Designing a small helical binder for an outer membrane efflux protein

The site on this Paludibacterium denitrificans outer membrane efflux protein is a long helical surface where nonpolar and aromatic side chains mingle with charged ones. How can a 76-residue binder cover the greasy parts without stranding a charge away from water? All structures and outcomes here are predictions from a model, and none has been checked by experiment.

Target: MTRAKAGSVVAEAEAVKEQREDARTLVQLDVQRAVSLEVDAAERLQVAQTALASANEYLTIQRDRYRNGLANQTEVLAAETRRADSQRNLYTARYDHALAVVRLKRATGEL

Starting binder: SDSALLRAFFELYQRYTGATEAVRRVARISEDTPDDDEAFEAAIKIFDEIDKRSKKINKELEKLLDRFLEELDDDR

Each step makes substitutions in the binder and is compared with the running best, initially this starting design.

1. Q: What follows from threonine in place of Asp2, methionine in place of Phe10, arginine in place of Leu61 and alanine in place of Leu72? A: The calculation strongly disfavors them and finds no reliable binding arrangement. Leu61 lies against the target's Tyr91 and Arg94, where another arginine may be repelled, and alanine probably cannot match Leu72's reach to target Lys105.

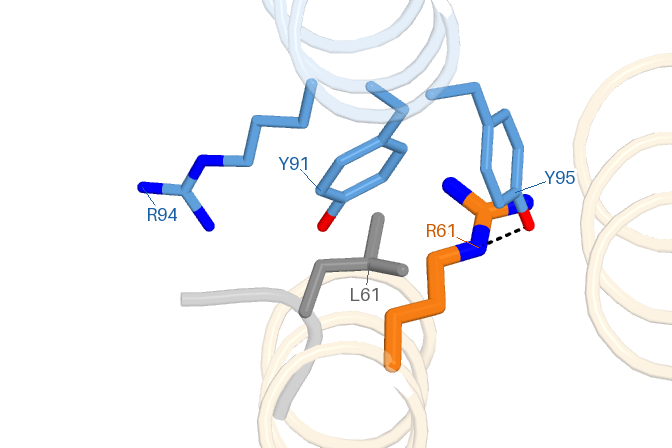
Arginine in place of Leu61 by target Tyr91 and Arg94, with the old side chain gray, the new orange and target residues blue. Throughout, dashed lines are the polar contacts of just the one model drawn; the discussion ignores those that don't recur across predictions.

2. Q: What about threonine in place of Ala27, glycine in place of Phe40, leucine in place of Phe47 and valine in place of Asn58? A: This set underperforms badly in silico, with its placement uncertain. In the second helix, Phe40 covers target Tyr66, Gln73, Val76 and Leu77, while Phe47 covers Leu77, Glu80 and Thr81. Losing both rings plausibly strips that patch bare.

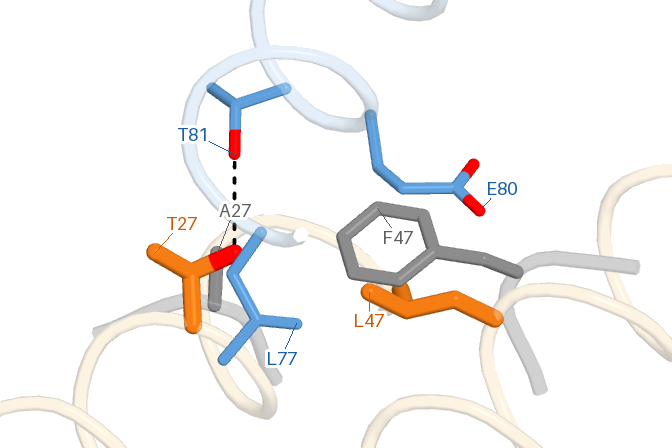
Leucine in place of Phe47 and threonine in place of Ala27, by target Leu77, Glu80 and Thr81.

3. Q: How do alanine in place of Asp2, leucine in place of Phe40, and glutamate in place of both Thr20 and Leu61 fare? A: Predicted binding is far weaker, and no dependable complex emerges. Thr20 and Leu61 rest against target Arg88 and Arg94, so acids might seem suitable, but burying their charges could cost more than pairing repays. Phe40's ring is also gone.

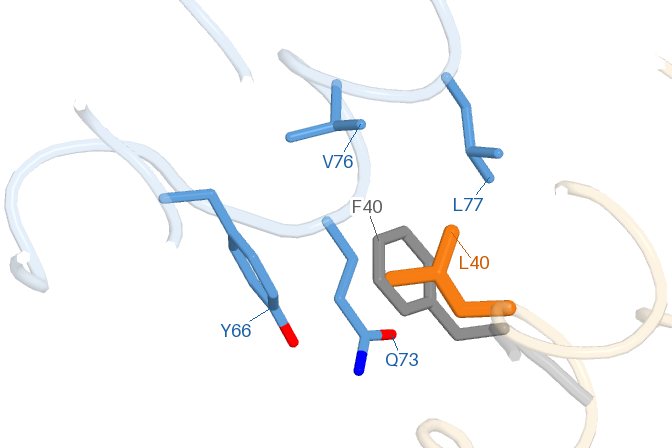
Leucine in place of Phe40, overlaid on the earlier pose, by target Tyr66, Gln73, Val76 and Leu77.

4. Q: And isoleucine in place of Phe47, with alanine in place of Ser54? A: The pair is disfavored by the calculation. Isoleucine keeps target Glu80 but loses Leu77 and Thr81, suggesting insufficient reach, and alanine gives up serine's contact with target Gln87.

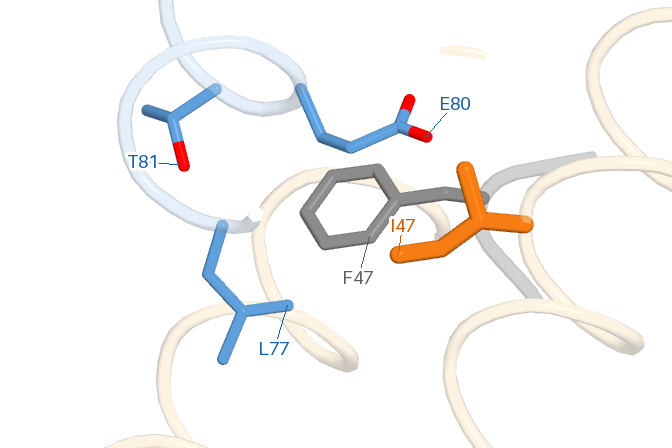
Isoleucine in place of Phe47, by target Leu77, Glu80 and Thr81.

5. Q: What comes of phenylalanine in place of Leu6, glutamine in place of both Phe47 and Lys55, and asparagine in place of Leu61? A: The variant is predicted to bind far more weakly, in no well-defined position. Polar amides at 47 and 61 may be poor replacements for hydrocarbon lying against target Leu77 and Tyr91.

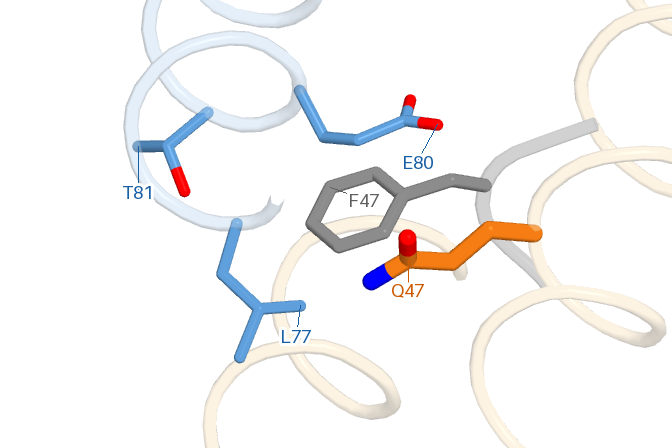
Glutamine in place of Phe47, by target Leu77, Glu80 and Thr81.

6. Q: Suppose we put glutamine in place of both Val23 and Phe68, isoleucine in place of Phe40 and lysine in place of Phe47? A: The design underperforms severely in silico and has no trustworthy docked structure. Val23 meets target Ala84 and Phe68 meets Val102, so every substitution disturbs a nonpolar contact, and the blame cannot be divided.

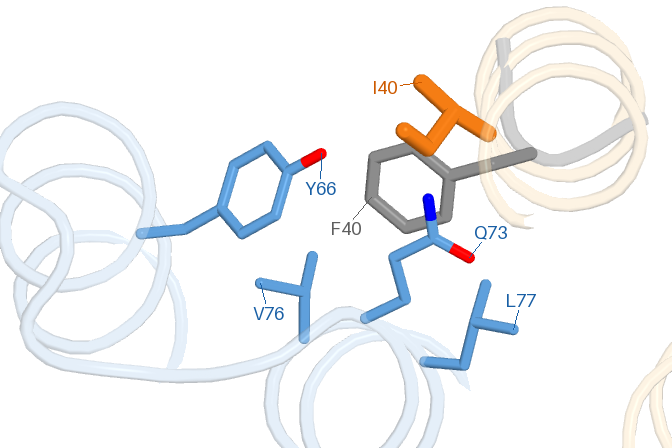
Isoleucine in place of Phe40, overlaid on the earlier pose, by target Tyr66, Gln73, Val76 and Leu77.

7. Q: What happens with threonine in place of Tyr13 and glycine in place of Ile50? A: The calculation is essentially indifferent, so the starting design remains the running best. In the first helix, position 13 trades contact with target Tyr95 for packing and hydrogen bonding with Tyr91, perhaps an even exchange. Ile50 only grazes target Gln87, leaving little to lose.

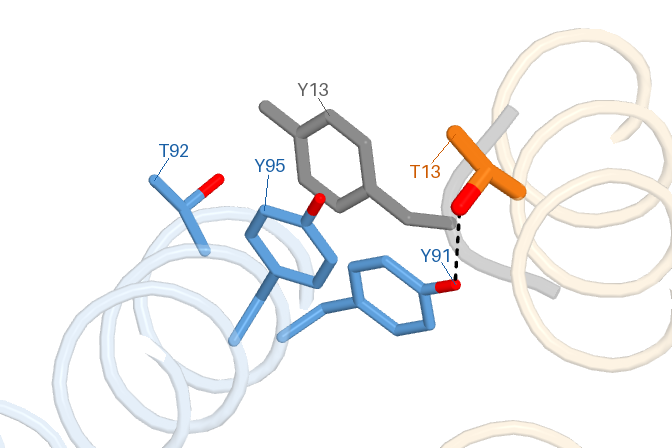
Threonine in place of Tyr13, by target Tyr91, Thr92 and Tyr95.

8. Q: What about leucine in place of Tyr16 and tyrosine in place of Leu69? A: The pair is strongly favored by the calculation and becomes the running best. Tyr16's backbone hydrogen bond with target Tyr91 gives way to leucine packing against Arg88 and Tyr91, and binder Tyr13 now makes such a bond. Tyr69 keeps target Val101 and adds Ala98. Better nonpolar coverage is a plausible reason, though neither substitution is tested alone.

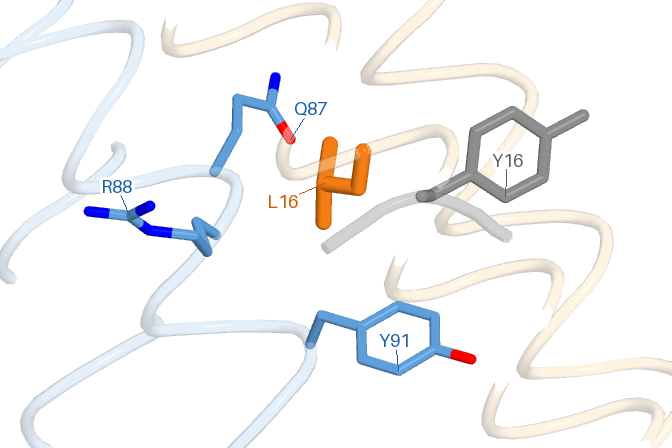
Leucine in place of Tyr16, by target Gln87, Arg88 and Tyr91.

9. Q: How do phenylalanine in place of Leu6, tyrosine in place of Glu21, isoleucine in place of Leu61 and tryptophan in place of Glu62 fare? A: Binding is predicted to be much weaker. Phe6 gains packing with target Tyr95, Leu99 and Val102, but Ile61 only brushes Tyr91 and Arg94, and tryptophan cannot keep Glu62's salt bridge to Arg94. The losses apparently outweigh the gain.

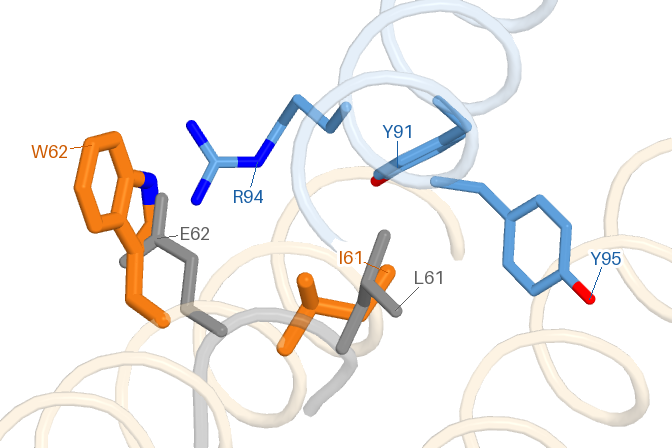
Isoleucine in place of Leu61 and tryptophan in place of Glu62, by target Tyr91 and Arg94.

10. Q: And isoleucine in place of Phe47, this time with tyrosine in place of Phe68? A: The calculation disfavors this heavily. Tyrosine retains target Val102, but isoleucine again loses Leu77, along with a backbone hydrogen bond involving target Arg83. The repetition suggests that position 47 benefits from a ring's reach.

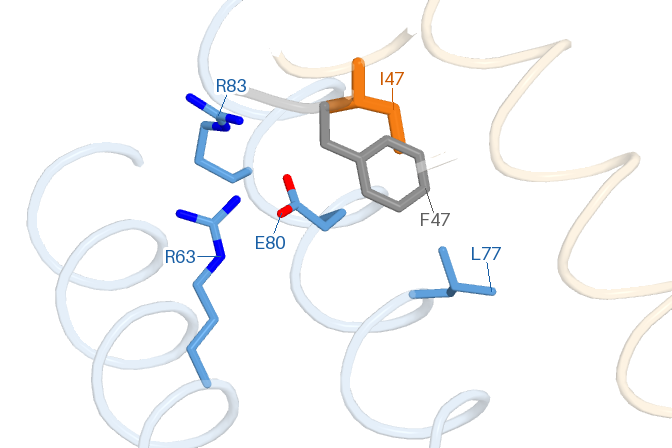
Isoleucine in place of Phe47, by target Leu77, Glu80 and Arg83.

11. Q: What follows from threonine in place of Val23, phenylalanine in place of Asp37, glutamine in place of Asp51 and isoleucine in place of Leu61? A: The variant underperforms in silico. Thr23 keeps target Ala84, and Phe37 stays peripheral. The likelier costs are Asp51's salt bridge to target Arg83, its hydrogen bond to Gln87, and Leu61's contact with Arg94, all of which disappear.

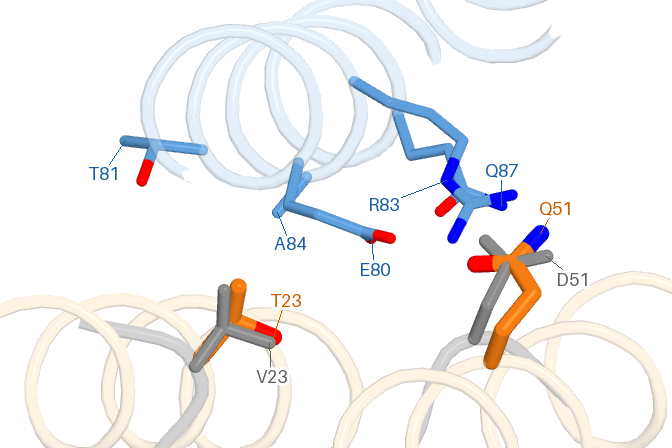
Threonine in place of Val23 and glutamine in place of Asp51, by target Arg83, Ala84 and Gln87.

12. Q: What about isoleucine in place of Phe9 and alanine in place of Lys55? A: Much weaker binding is predicted. Isoleucine still meets target Tyr95 but lacks Phe9's backbone hydrogen bond with Tyr91, and position 55 stays marginal. Farther along, the first helix loses contacts with target Ala84 and Leu77, hinting at a shift of the whole helix.

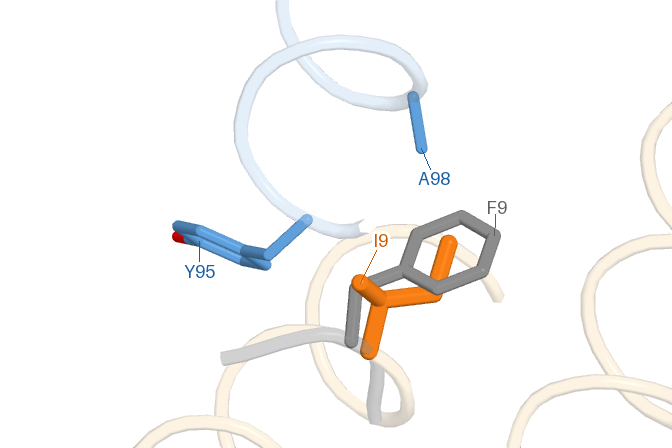
Isoleucine in place of Phe9, with the old binder overlaid on the new pose, by target Tyr95 and Ala98.

13. Q: Suppose we try serine in place of Val23 and leucine in place of Phe68? A: This pair is sharply disfavored by the calculation. Leucine still reaches target Val102, but serine lets go of Ala84, and binder Ser30 and Glu31 leave target Leu77. A small polar side chain may seat the first helix poorly.

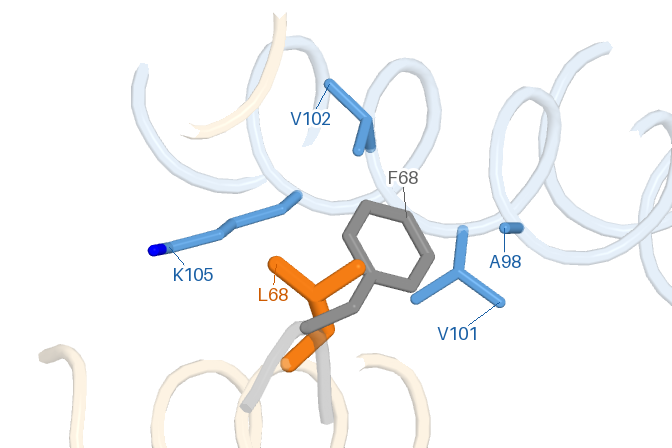
Leucine in place of Phe68, with the old binder overlaid on the new pose, by target Val101 and Val102.

14. Q: What comes of histidine in place of Arg24, methionine in place of Phe40, and glutamine in place of both Asp48 and Tyr69? A: The set underperforms greatly in silico. Arg24's salt bridge to target Asp85 becomes a hydrogen bond, and Asp48's bridges to target Arg63 and Arg83 vanish. Methionine misses target Tyr66 and Val76, while Gln69 loses Ala98 and only skims Val101. Any of these could contribute.

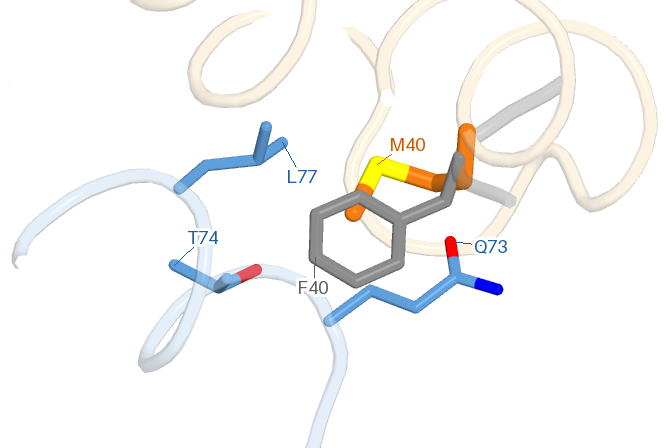
Methionine in place of Phe40, with the old binder overlaid on the new pose, by target Gln73 and Leu77.

15. Q: How do leucine in place of Thr17, lysine in place of Arg24, and alanine in place of both Ser30 and Asp75 fare? A: This design is predicted to bind more tightly and becomes the running best. Leucine turns a glancing contact with target Arg88 into packing, while lysine keeps the Asp85 salt bridge and adds Ala84. Ala30 stays against target Leu77, and Ala75, in a loop, just brushes Lys105. Added packing with the charge pair preserved may explain the shared gain.

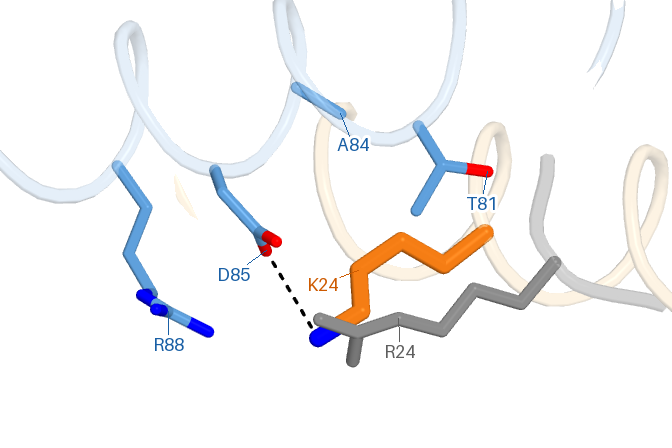
Lysine in place of Arg24, by target Ala84, Asp85 and Arg88.

16. Q: And arginine in place of Leu16, alanine in place of Leu17, isoleucine in place of Val23 and valine in place of Ile44? A: The calculation strongly disfavors the combination. Arg16 and Ile23 keep their target partners, Tyr91 and Ala84, but alanine loses target Arg88 and valine largely withdraws from Arg63. Shortened side chains and an extra positive charge near this arginine-rich surface are possible causes.

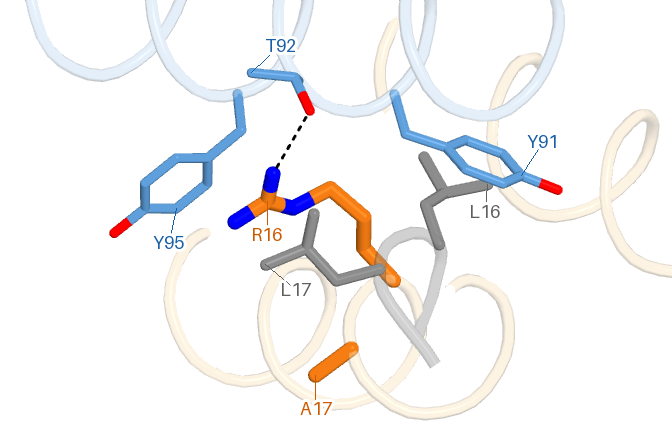
Arginine in place of Leu16 and alanine in place of Leu17, with the old binder overlaid on the new pose, by target Tyr91 and Tyr95.

The best design overall comes from step 15 and includes the substitutions of step 8. It far outperforms the start in silico, with a confidently modelled interface.

Final binder: SDSALLRAFFELYQRLLGATEAVKRVARIAEDTPDDDEAFEAAIKIFDEIDKRSKKINKELEKLLDRFYEELDDAR

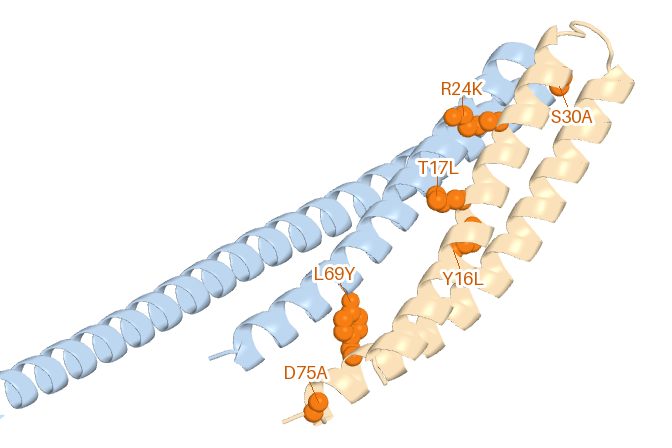
The final complex, with the target pale blue, the binder pale orange and side chains that differ from the start as orange spheres.

What does this target want? Since substitutions come in groups, the preferences are inferred. The predictions favor aromatic rings at binder positions 40 and 47 around target Leu77, at 9 by Tyr95, and at 68 and 69 by Val102 and Val101. They favor leucines at 16, 17 and 61, against the ring of target Tyr91 and the hydrocarbon stems of Arg88 and Arg94, and valine at 23 against Ala84. Favored charges have partners: binder Lys24 with target Asp85, and binder Asp48 and Asp51 with target Arg63 and Arg83. The predictions argue against shrinking the phenylalanines, putting charged or amide groups at 47 or 61, and neutralizing those salt bridges.